# Nanobody changes against a cyanobacterial acyl carrier protein

The target was acyl carrier protein from Cyanophyceae: MAKENIQVGANASDTESTSKTPTEVQQWLKNYVAELMEVAPETIDIGIPFDRYGLDSSAAIGLTGDLEDWLGIELDPTLLYDYPTIKALTQYLTTTVIAK

The starting nanobody, numbered sequentially along its chain, was: QVQLQESGGGLVQAGGSLRLSCAASGGISGFRSLAWFRQAPGKAREFAAGIRVITGKTDYEDSVKGRFTISRDNAKNTMYLQMNSLKPEDTAVYYCAATSNVYARDFGRLEDYDYWGKGTQVTVSS

Predicted complex (target, then binder):
Amino acid sequence: MAKENIQVGANASDTESTSKTPTEVQQWLKNYVAELMEVAPETIDIGIPFDRYGLDSSAAIGLTGDLEDWLGIELDPTLLYDYPTIKALTQYLTTTVIAK
Amino acid sequence: QVQLQESGGGLVQAGGSLRLSCAASGGISGFRSLAWFRQAPGKAREFAAGIRVITGKTDYEDSVKGRFTISRDNAKNTMYLQMNSLKPEDTAVYYCAATSNVYARDFGRLEDYDYWGKGTQVTVSS
Repeated sequence: MAKENIQVGANASDTESTSKTPTEVQQWLKNYVAELMEVAPETIDIGIPFDRYGLDSSAAIGLTGDLEDWLGIELDPTLLYDYPTIKALTQYLTTTVIAK
Repeated sequence: QVQLQESGGGLVQAGGSLRLSCAASGGISGFRSLAWFRQAPGKAREFAAGIRVITGKTDYEDSVKGRFTISRDNAKNTMYLQMNSLKPEDTAVYYCAATSNVYARDFGRLEDYDYWGKGTQVTVSS
């Protein structure tokens, strides 16, 4: 029996190299920001910059590391500086990083 | 100052269960990861279980997978380790640990953990 996907609720897939859809990536990011802000994910606006939600540079690095864990790939720790909204980051990840 | 305090250790027969708690005086929401380490007599301190505070992602040492469950409760500022199907080999001092190091990738690197409890003894008799 495979023992993958122990955290079923938050993870759609935990195999490395398996693609995530743009919808899955966007939702993961909304859930993450919502957890940090202690609000419902439905209230998160994907166009608002992370720093307007109060993510300081330490939280941004932490998000990048948690995103690496979920995607199974290494990411640049400055990622949120270059892609400062959920919308922009989702587009970058799904068209450039994951699709390759 | 954050202080970590373990409780719930004790003596249990093989096949039994224990639940360890780790209370964090300053809360847990500011940490990147929490973990349980254990040290058996004459052995090095080794990783048992870890959890990312925000995502809840967990990892376990192979010898405890399926038997131990780590969790946390942000409202109570407490981390837990549910230990089921205990074996004599699980006898150790169990330490809770925390890191705020956002660059930490592995749960089991001792060097990443800056906050440690004093430990609680778990003894599993045959």

All structures and binding effects described here, however plausible, were computed and not measured.

## Trial 1: p.Val102Gln

The binder's Val102, in CDR3, rested against the target's Ile61 and Gly62. As I read the prediction, p.Val102Gln was a non-event for binding, so valine stayed. Glutamine kept both contacts and reached target Ser58, while binder Arg32 gained a hydrogen bond to the Gly62 backbone, all without evident benefit.

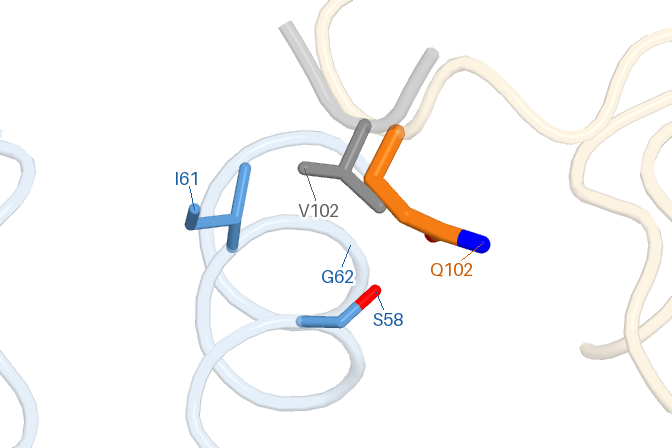
p.Val102Gln beside target Ser58, Ile61 and Gly62, with the old side chain gray, the new one orange and target residues blue. Throughout, dashed lines are the polar contacts of just the one model drawn; only those that persist from model to model count as bonds in the text.

## Trial 2: p.Thr55Ala

In CDR2, Thr55 lay against the target's Tyr32 and Asp66. On this prediction, p.Thr55Ala made binding stronger, and it entered the running best. Alanine touched the same residues, suggesting that threonine's extra bulk or hydroxyl had been a burden there.

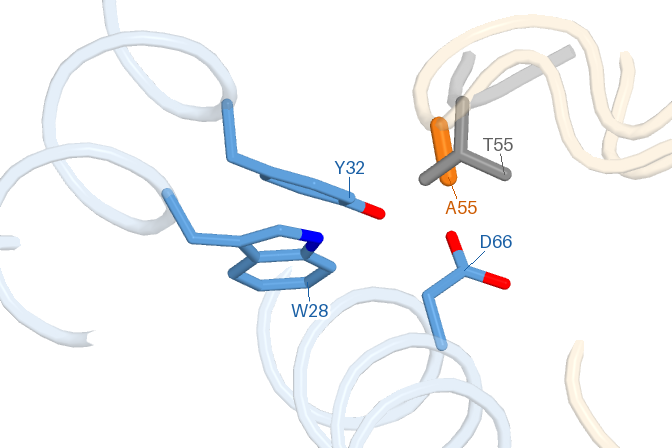
p.Thr55Ala beside target Trp28, Tyr32 and Asp66.

## Trial 3: p.Ile54Val

Neighboring Ile54 sat on the target's helical Tyr32, Glu35 and Leu36. p.Ile54Val was expected to leave binding as it was, and isoleucine remained. Valine preserved these contacts, so the extra carbon seemed dispensable.

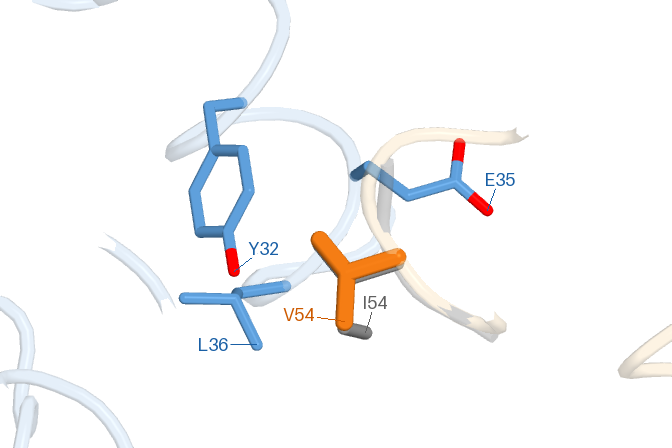
p.Ile54Val beside target Tyr32, Glu35 and Leu36.

## Trial 4: p.Lys57Leu

Lys57, also in CDR2, formed a salt bridge with target Asp69. Introducing p.Lys57Leu brought a predicted improvement in binding, and it was carried forward. Leucine settled against target Asp66 and Trp70. Binder Arg52 also gained packing on Asp66, and binder Arg105 on Gly65 and Glu68. Covering the tryptophan's nonpolar surface probably paid more than the flexible lysine's charge pairing.

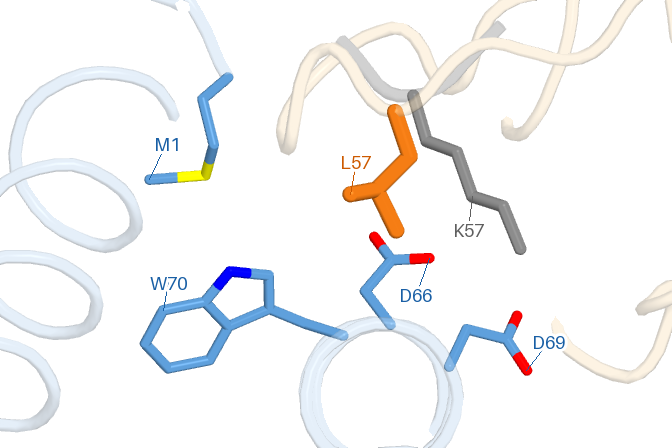
p.Lys57Leu beside target Met1, Asp66, Asp69 and Trp70.

## Trial 5: p.Arg52Ile + p.Tyr103Asp

Arg52 in CDR2 made salt bridges to target Asp66 and Asp69, and Tyr103 in CDR3 leaned on target Ile61. In silico, the double variant's affinity declined sharply relative to the running best, and it was discarded. It could not be placed reliably on the target. Removing a positive charge and adding a negative one plausibly suited this acidic helix poorly, though neither change was isolated.

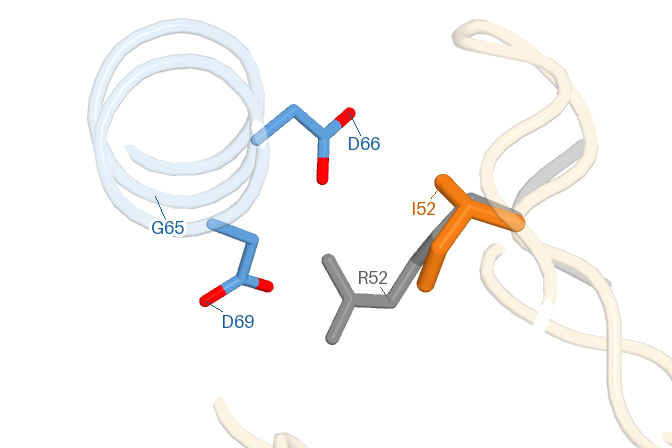
p.Arg52Ile beside target Gly65, Asp66 and Asp69.

## Trial 6: p.Arg105His

Arg105 in CDR3 lay along target Gly65 and Glu68, forming salt bridges with Glu68 and Asp69. To my eye, p.Arg105His was a predicted loss for binding, so arginine stayed. Histidine only grazed Gly65 and Glu68. The binder shifted, its Val102 gaining contact with Gly62 and its Arg32 losing a hydrogen bond to that residue's backbone. Shorter and mostly neutral, histidine probably could not replace the salt bridges.

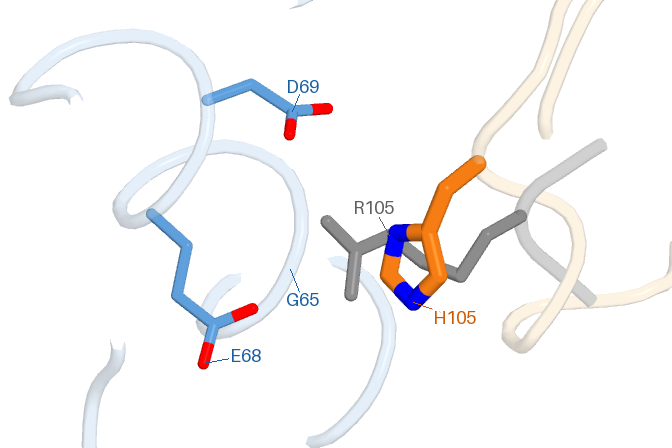
p.Arg105His beside target Gly65, Glu68 and Asp69.

## Trial 7: p.Arg105Met

The same arginine, paired with target Glu68 and Asp69, next became methionine. By this prediction, p.Arg105Met made binding much weaker, and it was dropped. Only the contact with target Gly65 survived, suggesting that length without charge was insufficient.

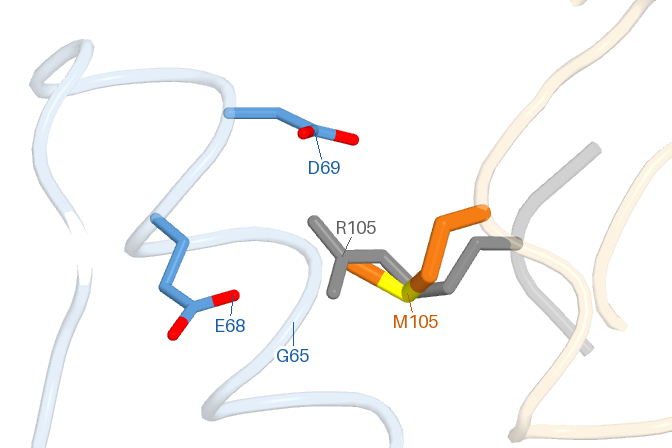
p.Arg105Met beside target Gly65, Glu68 and Asp69.

## Trial 8: p.Arg32Tyr + p.Thr58Ala

The binder's Arg32, in CDR1, touched target Gly62, hydrogen-bonded to its backbone and formed a salt bridge with Asp66. Thr58 in CDR2 had no consistent target contact. The pair was expected to improve binding, and both changes joined the running best. In a shifted pose, the new tyrosine lay against Gly62 and Asp66 and hydrogen-bonded to the latter. Ala58 brushed target Ala2, and binder Val102 gained contact with Gly62. A flat ring may have suited the surface left open by glycine, but credit could not be divided between the changes.

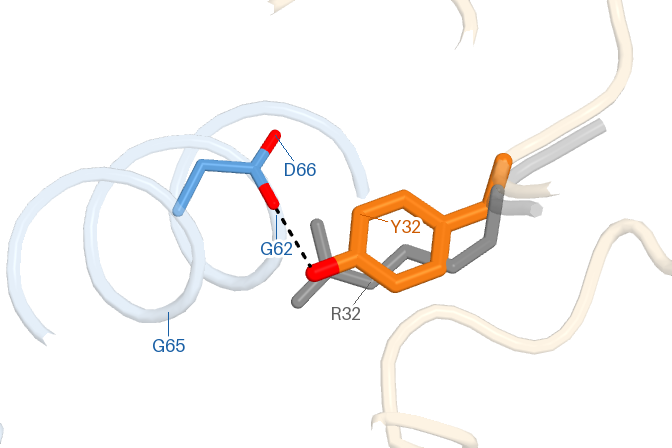
p.Arg32Tyr beside target Gly62, Gly65 and Asp66.

## Trial 9: p.Ser29Ile

Ser29 in CDR1 only skimmed Glu38 in a target loop. Introducing p.Ser29Ile gave no real shift in predicted binding, and serine was retained. The pose moved and isoleucine grazed target Glu35 instead, so this position appeared peripheral.

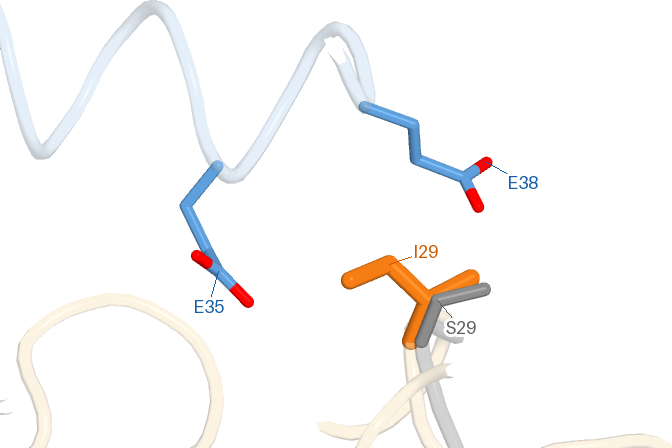
p.Ser29Ile beside target Glu35 and Glu38.

## Trial 10: p.Ala55Thr + p.Leu57Lys

These changes restored starting residues where Ala55 touched target Tyr32 and Asp66, and Leu57 touched Asp66 and Trp70. The variant's computed affinity fell far below the running best's, and it was set aside. Threonine kept alanine's contacts, while lysine traded leucine's for the Asp69 salt bridge. The binder moved, losing Arg52's packing on Asp66 and Arg105's salt bridge to Asp69. Lysine may have competed with Arg105 for that aspartate, although the reversions were not separated here.

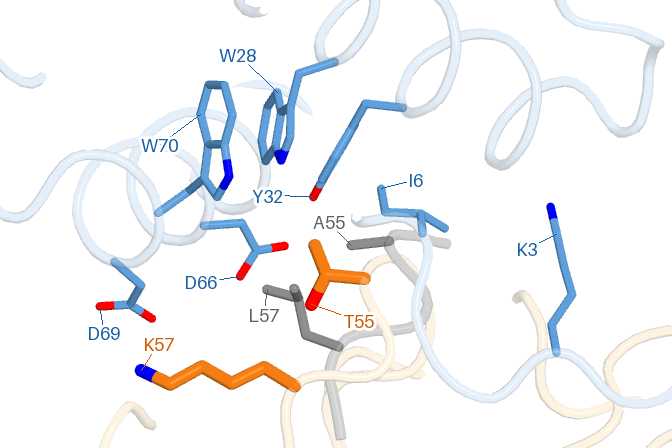
p.Ala55Thr + p.Leu57Lys beside target Lys3, Ile6, Trp28, Tyr32, Asp66, Asp69 and Trp70.

## Trial 11: p.Tyr103Trp + p.Arg105Leu

Tyr103 contacted target Ile61, while Arg105 held Glu68 and Asp69 and now also hydrogen-bonded to the Gly65 backbone. I saw this pair as a large predicted loss for binding, and neither change was kept. No trustworthy pose emerged. Losing arginine was a plausible cause, given its earlier replacements, but tryptophan's share remained unknown.

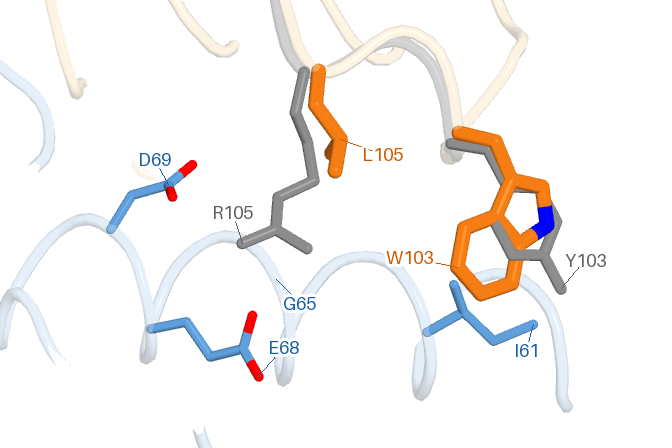
p.Tyr103Trp + p.Arg105Leu, overlaid on the earlier design's pose, beside target Ile61, Gly65, Glu68 and Asp69.

## Trial 12: p.Leu57Gln

Leu57 nestled against target Asp66 and Trp70. On this prediction, p.Leu57Gln made binding far weaker, so leucine stayed. Glutamine hydrogen-bonded to the Asp66 backbone in an altered pose but lost Trp70. A polar bond apparently could not make up for leucine's nonpolar packing.

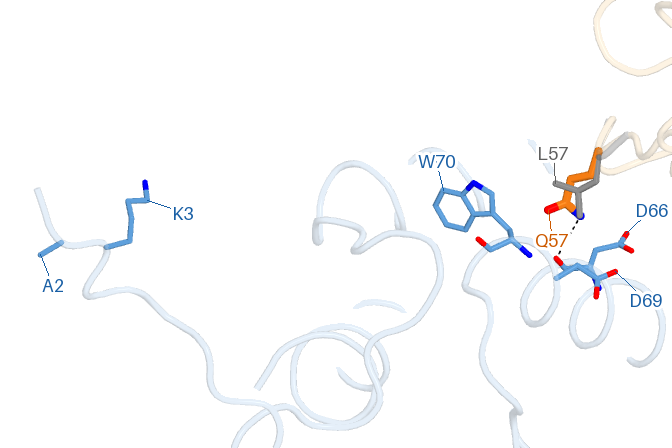
p.Leu57Gln beside target Ala2, Lys3, Asp66, Asp69 and Trp70.

## Trial 13: p.Tyr32Phe + p.Ala55Leu

The binder's Tyr32 covered target Gly62 and hydrogen-bonded to Asp66, while Ala55 touched Asp66 and the target's own Tyr32. Together, the changes were expected to weaken binding greatly, and they were dropped. The complex could not be modelled with confidence. Phenylalanine lacked the bonding hydroxyl and leucine may have crowded alanine's site; either or both could have been responsible.

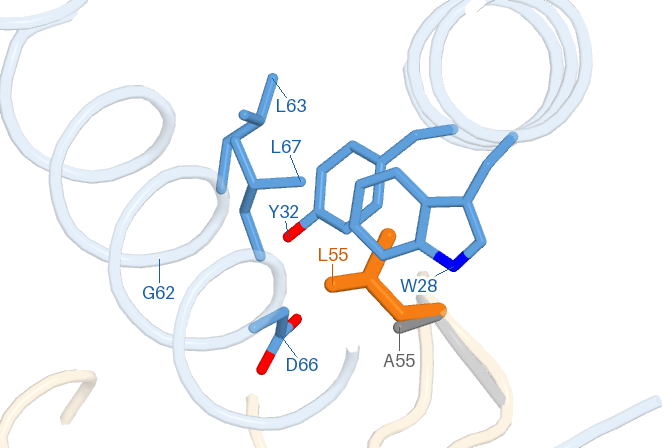
p.Ala55Leu, overlaid on the earlier design's pose, beside target Trp28, Tyr32, Gly62, Leu63, Asp66 and Leu67.

## Trial 14: p.Leu57Tyr

Leu57, against target Asp66 and Trp70, was next exchanged for an aromatic residue. Introducing p.Leu57Tyr produced a decline in predicted binding, leaving the running best unchanged. The binder shifted and tyrosine found no lasting contact, perhaps because its larger, rigid ring did not fit where leucine had.

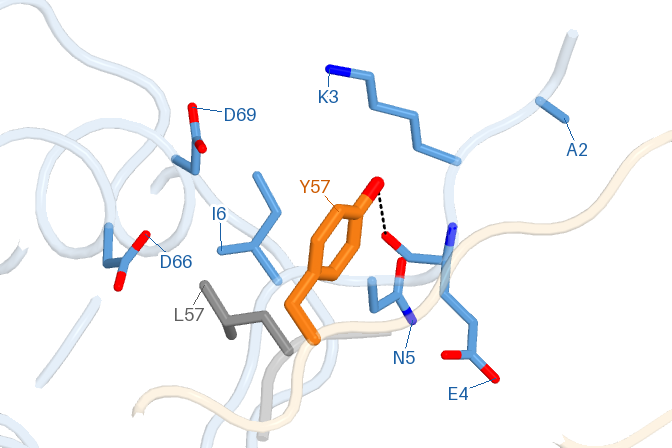
p.Leu57Tyr beside target Ala2, Lys3, Glu4, Asn5, Ile6, Asp66 and Asp69.

## Trial 15: p.Tyr103Leu

Tyr103 rested on target Ile61. In silico, the p.Tyr103Leu variant's affinity was on par with the running best, which kept its tyrosine. The pose changed and leucine scarcely reached Ile61, suggesting that the ring was not essential.

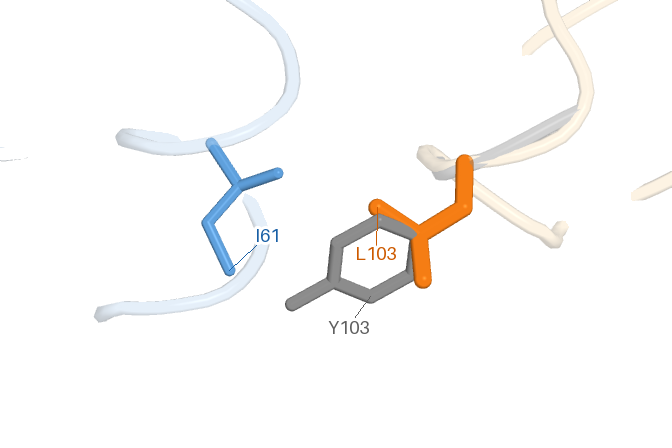
p.Tyr103Leu beside target Ile61.

## Trial 16: p.Ala55Ser

Ala55 sat against target Tyr32 and Asp66. As I read it, p.Ala55Ser was a predicted loss for binding, so alanine stayed. Serine kept both contacts and added a hydrogen bond to Asp66, so the contacts alone did not explain the outcome. As with threonine, stripping water from a hydroxyl may have cost more than it returned.

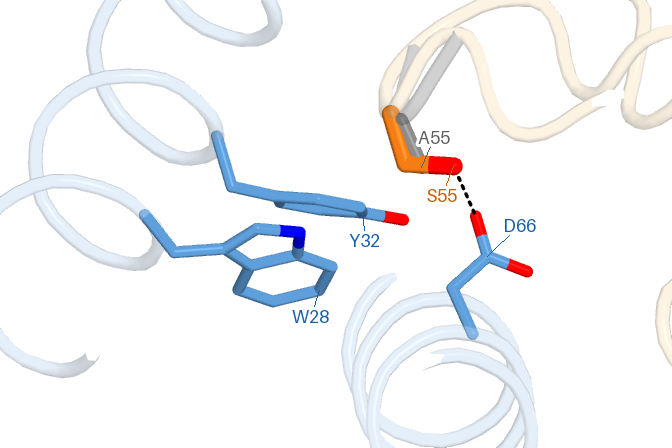
p.Ala55Ser beside target Trp28, Tyr32 and Asp66.

## Overall best: p.Arg32Tyr + p.Thr55Ala + p.Lys57Leu + p.Thr58Ala

The design from trial 8 was predicted to bind far better than the starting nanobody, and its interface was modelled with confidence.

Its sequence was: QVQLQESGGGLVQAGGSLRLSCAASGGISGFYSLAWFRQAPGKAREFAAGIRVIAGLADYEDSVKGRFTISRDNAKNTMYLQMNSLKPEDTAVYYCAATSNVYARDFGRLEDYDYWGKGTQVTVSS

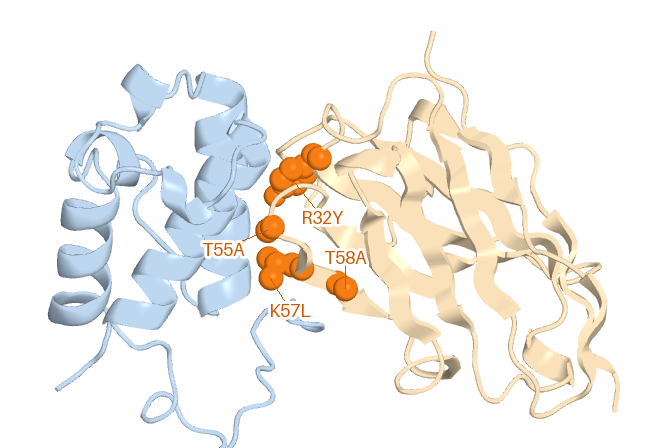
The final complex, with the target pale blue, the binder pale orange and side chains that differ from the start as orange spheres.

## What the predictions favored

The predictions favored a binder that combined charge pairing with close nonpolar packing on the target's acidic helix, from Ile61 to Trp70. Binder Arg105 supplied the best-supported charge, pairing with Glu68 and Asp69. Arg52 paired with Asp66 and Asp69, though it was never changed alone. Positive charge was not favored everywhere: binder position 57 preferred leucine against Trp70 over lysine, glutamine or tyrosine. Position 55 preferred small, nonpolar alanine between target Tyr32 and Asp66. Tyrosine at binder position 32, covering Gly62 and bonding to Asp66, was favored in combination with Ala58.

Binder Ile54 rested on target Tyr32, Glu35 and Leu36, and framework Asn74, never varied, hydrogen-bonded to Glu35. Val102 and Tyr103 covered Ile61. Positions 54, 102 and 103, like peripheral 29, each tolerated the one replacement tried alone.

The predictions argued against removing Arg105's charge, putting a hydroxyl at position 55, and placing polar or bulky aromatic residues at 57. An added hydrogen bond or salt bridge was not, by itself, a reliable sign of better predicted binding.